Designing a minibinder for a PadR family regulator

The target is a PadR family transcriptional regulator from Thermoplasmata: MKSMLKMFILKHLSSKPMSGYDIMKEWEQILGYKPSAGAVYPTLKGLENDGFIKGVKKGRKTLYHLTPKGKNFIEEIIKIKQEFYEKMHSHILATAEIFNDRDLKMFCKREGMFKKYPLLLKIILKLEEIEEEKVRAILKKIYEELKKCKGLRKCKGKL

The starting design is a minibinder of 92 residues: DDDDDDSFILVFELEQIMRKIVEAYFQLRIRRVLDDGGDDDMFERIYRARDFFLKEISDIVEEHHGNLDDLVDALLRLFVRIAVELADDDRR

The site is mostly helical. Its hydrophobic surface includes target M7, F73, I80, F84, M88, F99 and F107, among charged residues such as K6, D50, K81, R102 and D103. The binder meets it with helices 1 and 3. All structures and binding effects described here are computed predictions, not measurements. Each trial alters the baseline, the best design so far, and is compared with it.

What does D5Q do in helix 1, where binder D5 forms a salt bridge with target K6 but lies near the like-charged D50? Predicted binding is about the same, so the baseline stays. Glutamine rests against K6 and hydrogen-bonds to D50, so losing a repulsion may offset losing an attraction.

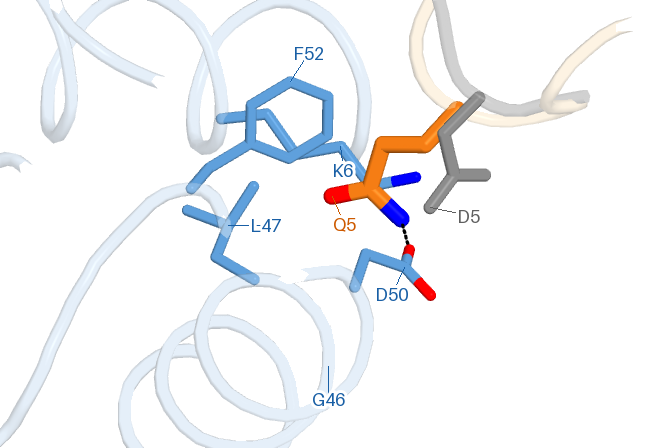
D5Q is shown near target K6, D50 and F52, with the old side chain gray, the new one orange and target residues blue. These views use one predicted model apiece and draw its polar contacts as dashes; the discussion ignores those that don't recur across predictions.

How does A24M+R29I+L76V fare? In helix 1, A24 touches target F107 and R29 pairs with target D103; in helix 3, L76 lies against target K87, M88 and H91. The variant is expected to be a weaker binder and is dropped. It cannot be placed reliably on the target, so contacts cannot explain the loss.

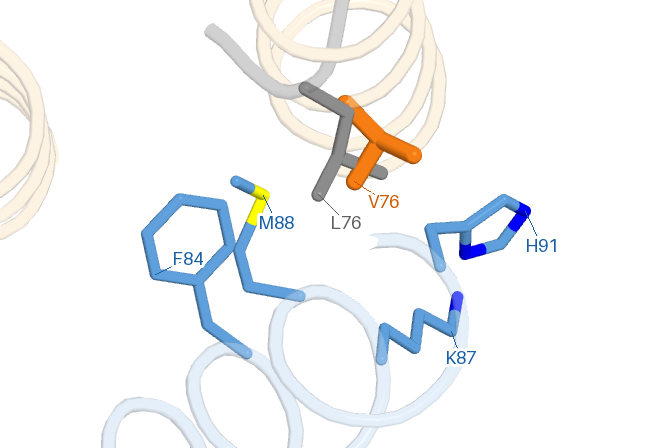
L76V is shown with target F84, K87, M88 and H91.

What about F8E+F12Y+L14F in helix 1? Binder F8 grazes target S3, F12 meets S3 and M4, and L14 meets F84. This design is expected to be a stronger binder and becomes the baseline. E8 makes a backbone hydrogen bond with S3, Y12 keeps both neighbors, and F14 reaches target I80 as well as F84, though binder A24 loses target F107. Fuller hydrophobic packing may help, but no substitution is tested alone.

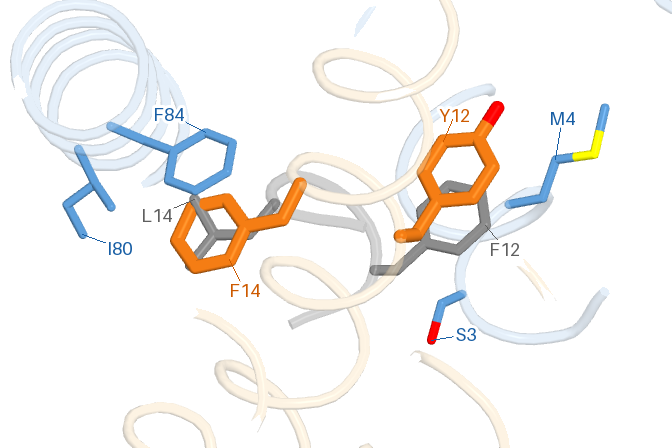
F12Y+L14F is shown with target S3, M4, I80 and F84.

Does L10I matter, given that this helix 1 leucine sits against target I77 and I80? Expected binding hardly moves, and leucine stays. Isoleucine touches the same pair, suggesting that either shape fits.

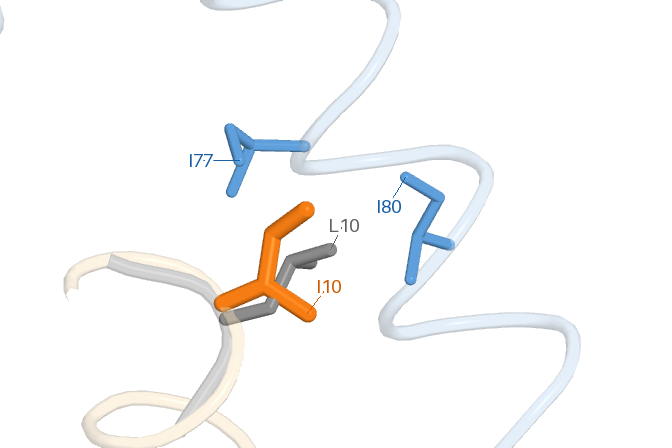
L10I is shown with target I77 and I80.

What follows from D5T+D6R? Binder D5 still sits by target K6 and D50, while D6 touches F73. A stronger binder is expected, and both substitutions carry forward. T5 makes little contact, while R6 keeps F73 and adds a salt bridge to target E76. Binder D2 and E8 gain salt bridges to target K69 and K6, respectively, and binder M18 reaches F84. The acidic start of helix 1 probably now matches the target's charges better.

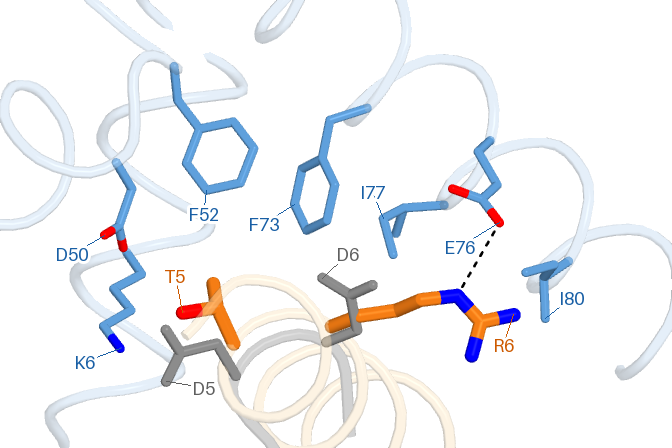
D5T+D6R is shown with target K6, D50, F73 and E76.

How does R6L compare, replacing the arginine that meets target F73 and E76? It is expected to bind about equally well, so R6 remains. Leucine contacts target F73 and I77, and binder T5 settles against F73, although binder L10 loses I77. New packing may make up for the missing salt bridge.

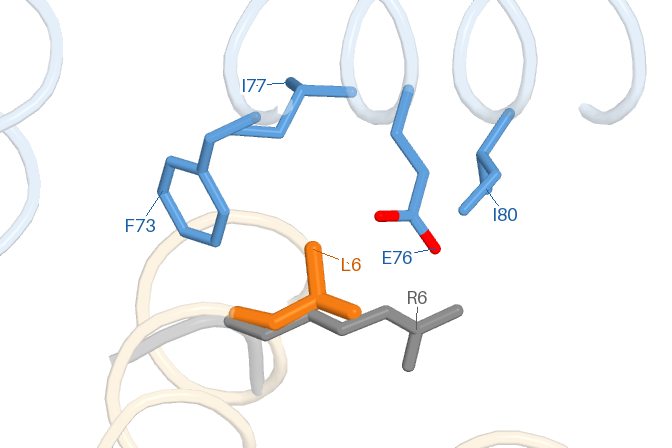
R6L is shown with target F73, E76 and I77.

What happens with L76P in helix 3, where leucine contacts target K87, M88 and H91 and has a backbone hydrogen bond with H91? The prediction is essentially unchanged, as is the baseline. Proline keeps M88 and H91 but loses the hydrogen bond. Binder V72 and D73 take up contact with K87, the latter through a salt bridge, which may compensate.

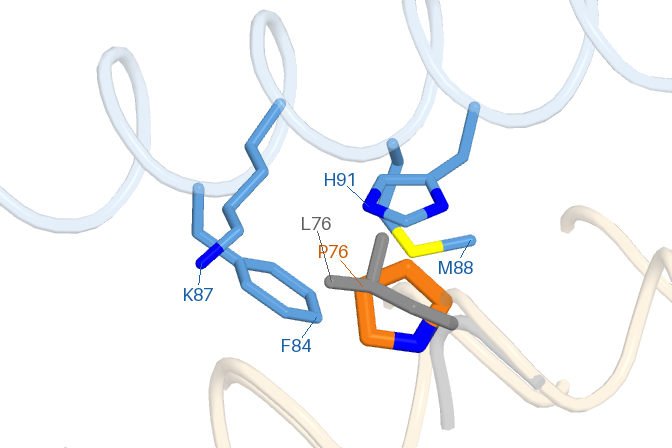
L76P is shown with target K87, M88 and H91.

Does V84I make a difference where helix 3 meets target F99? The variant is expected to be neither a stronger nor a weaker binder and is set aside. Isoleucine also touches only F99, so its extra carbon apparently adds little.

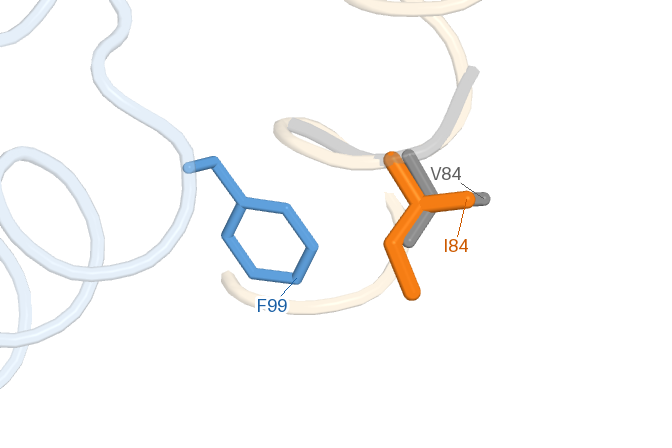
V84I is shown with target F99.

What comes of T5R+Y25N+V72W? Binder T5 skims the target around K6 and D50, Y25 in helix 1 hydrogen-bonds to D101 and touches D103 and L104, and V72 in helix 3 meets F84. Predicted binding stays level, and the baseline holds. R5 pairs with D50 but approaches the positive K6, N25 nearly loses contact, and W72 spreads across target E83, F84 and K87. Gains and losses plausibly cancel.

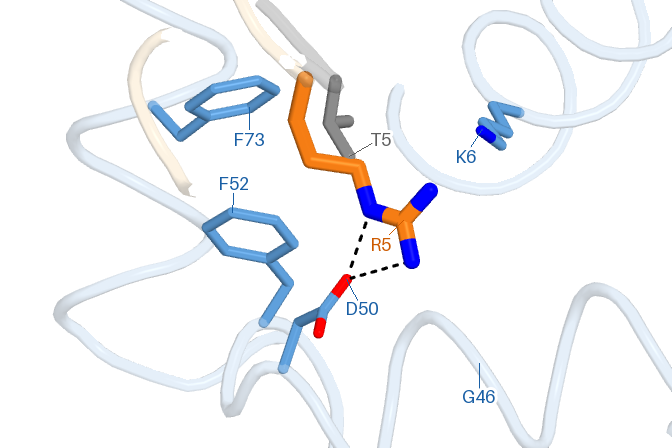
T5R is shown with target K6, D50, F52 and F73.

What is the effect of F14M, replacing a ring that spans target I80 and F84? A comparable binder is expected, and F14 stays. Methionine retains only F84, which suggests that neither an aromatic ring nor the I80 contact is essential here.

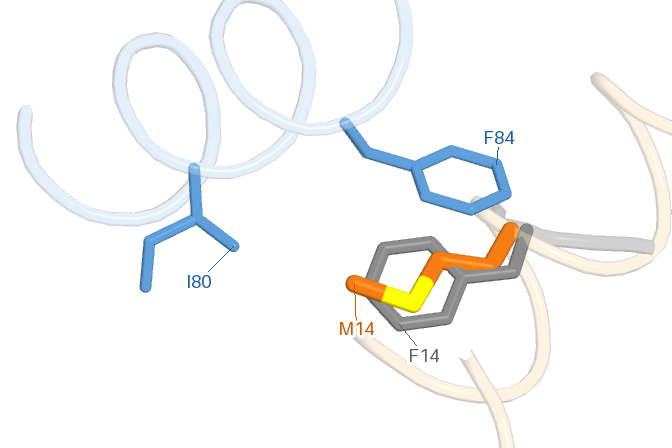
F14M is shown with target I80 and F84.

Does I9L matter in helix 1, where isoleucine lies against target K6, F73 and I77? The result is expected to be a stronger binder and is the new baseline. Leucine keeps K6 and F73 and trades I77 for target S3 and M7. Nearby, binder T5 gains packing with F73, and E8 with S3. Because the side chains are isomers, the benefit probably comes from shape, with leucine branching farther from the backbone.

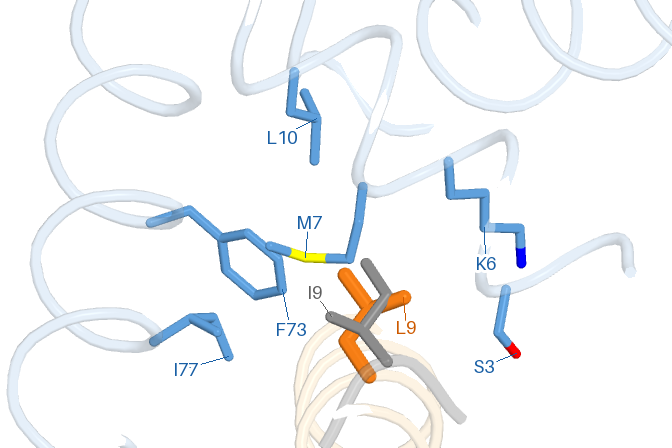
I9L is shown with target S3, K6, M7, F73 and I77.

How does D1S+D36E+V84A turn out? Neither D1 at the binder's tip nor D36 in helix 1 holds a lasting contact, while V84 touches target F99. Here the design is expected to be a stronger binder, and all three substitutions are kept. S1 stays free, E36 forms a salt bridge with target R102, and A84 still meets F99. Glutamate's longer reach is a plausible cause, though its effect is not isolated.

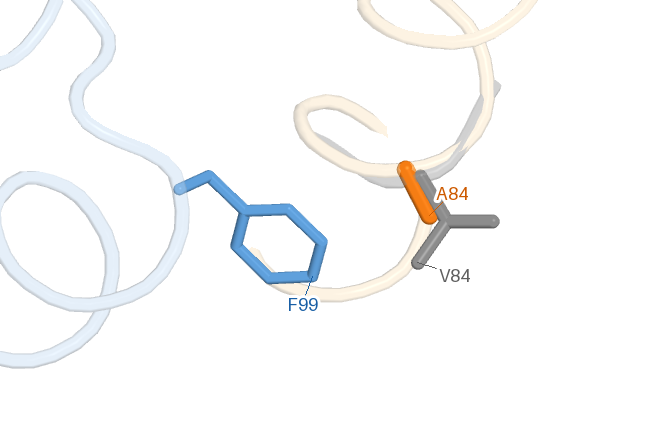
V84A is shown with target F99.

What does R6H+R32G+L76A do? Binder R6 pairs with target E76 and touches F73 and I77; R32 in helix 1 pairs with D103 beside R102; and L76 covers K87, M88 and H91. A much weaker binder is expected, so the baseline stands. H6 keeps F73 and trades its E76 salt bridge for a hydrogen bond, G32 loses contact, and A76 touches only H91. Lost salt bridges and packing probably add up, and glycine may also loosen the helix.

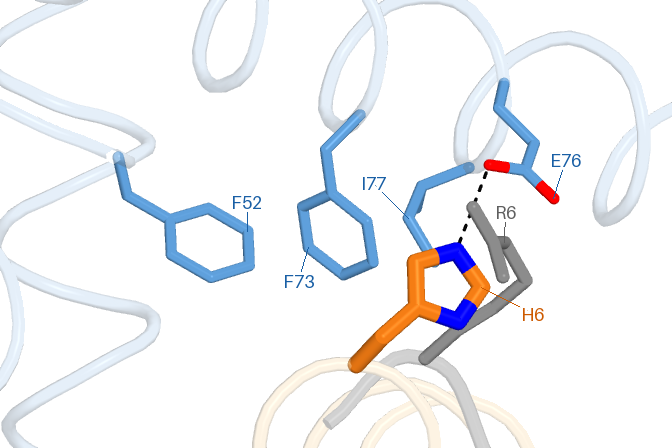
R6H is shown with target F73, E76 and I77.

What about Y12L+F14H+L75D? Binder Y12 lies against target S3, M4 and M7, F14 against I80 and F84, and L75 in helix 3 against F84. This variant is expected to be a far weaker binder and is discarded. L12 loses M7, H14 loses I80, and D75 leaves F84 and only brushes target M88. Polar and charged groups likely suit this hydrophobic patch poorly, but no single substitution can be blamed.

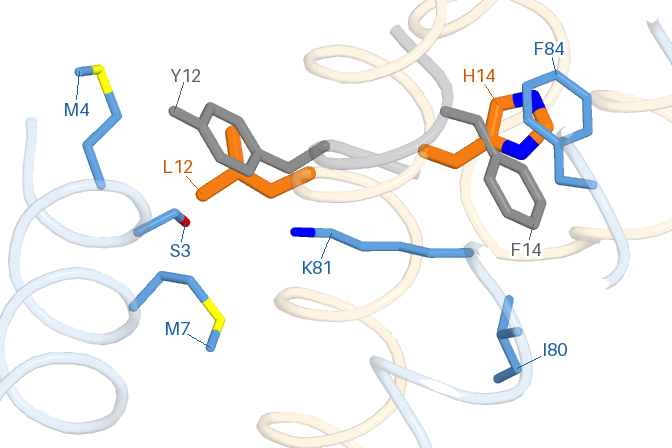
Y12L+F14H is shown with target S3, M4, M7, I80 and F84.

How does M18F+V72I+R81E compare? Binder M18 in helix 1 touches target F84 and M88; in helix 3, V72 touches F84 and R81 has no stable partner. Expected binding is much the same, and none is adopted. F18 keeps only M88, I72 keeps F84, and E81 stays free. Binder I21 and F79 gain packing while R6 and L75 lose some, perhaps an even exchange.

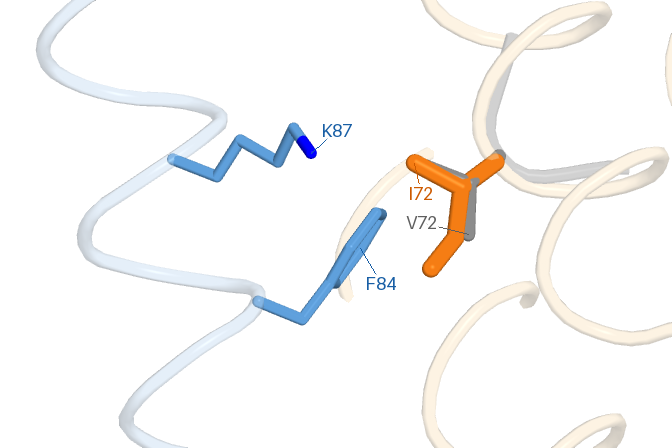
V72I is shown with target F84 and K87.

What happens with L28P in helix 1, where leucine rests on target M106, F107 and R110? It is expected to give a weaker binder, so leucine stays. Proline loses all three and merely grazes target D103. Binder I21 also loses F107, and Y25 and R29 lose packing against D103, suggesting that proline disturbs the surrounding helix.

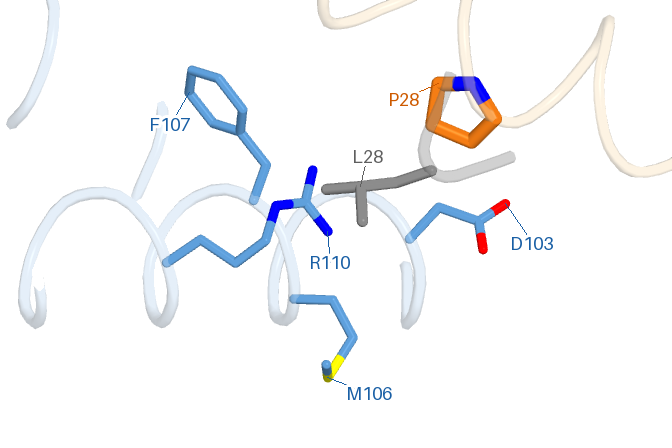
L28P is shown with target D103, M106, F107 and R110.

The best design carries D1S+D5T+D6R+F8E+I9L+F12Y+L14F+D36E+V84A. It is expected to be a much stronger binder than the start, and its interface is modelled with confidence. Its sequence is: SDDDTRSELLVYEFEQIMRKIVEAYFQLRIRRVLDEGGDDDMFERIYRARDFFLKEISDIVEEHHGNLDDLVDALLRLFVRIAAELADDDRR

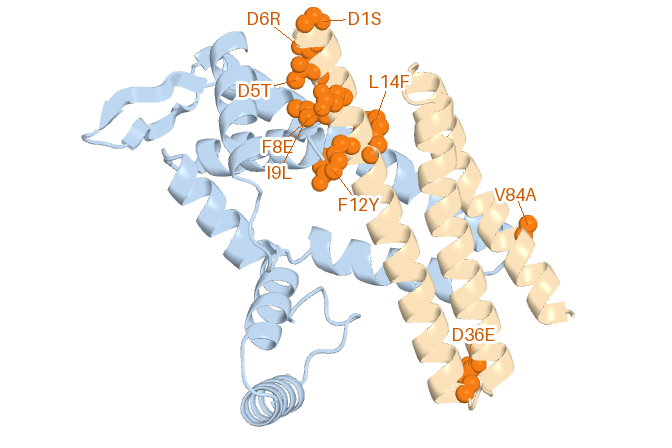
The final complex is shown with the target pale blue, the binder pale orange and side chains that differ from the start as orange spheres.

For this target, the predictions favor a long hydrophobic face with complementary charges at its edges. Leucine at binder position 9, against target M7 and F73, has the clearest individual support. Position 10 accepts leucine or isoleucine, and position 14 phenylalanine or methionine. Binder Y12, I17, M18, I21 and L28 extend the packing along helix 1, while L75, L76 and F79 cover target F84 through I92. Alanine at binder position 84 appears sufficient beside target F99.

At the edges, the favored design pairs binder R6, E8, R32 and E36 with target E76, K6, D103 and R102, respectively, although leucine also serves at position 6. The predictions argue against proline at binder position 28. With less certainty, because the substitutions come in groups, they also discourage placing polar or charged residues against target F84, or removing salt bridges and packing together.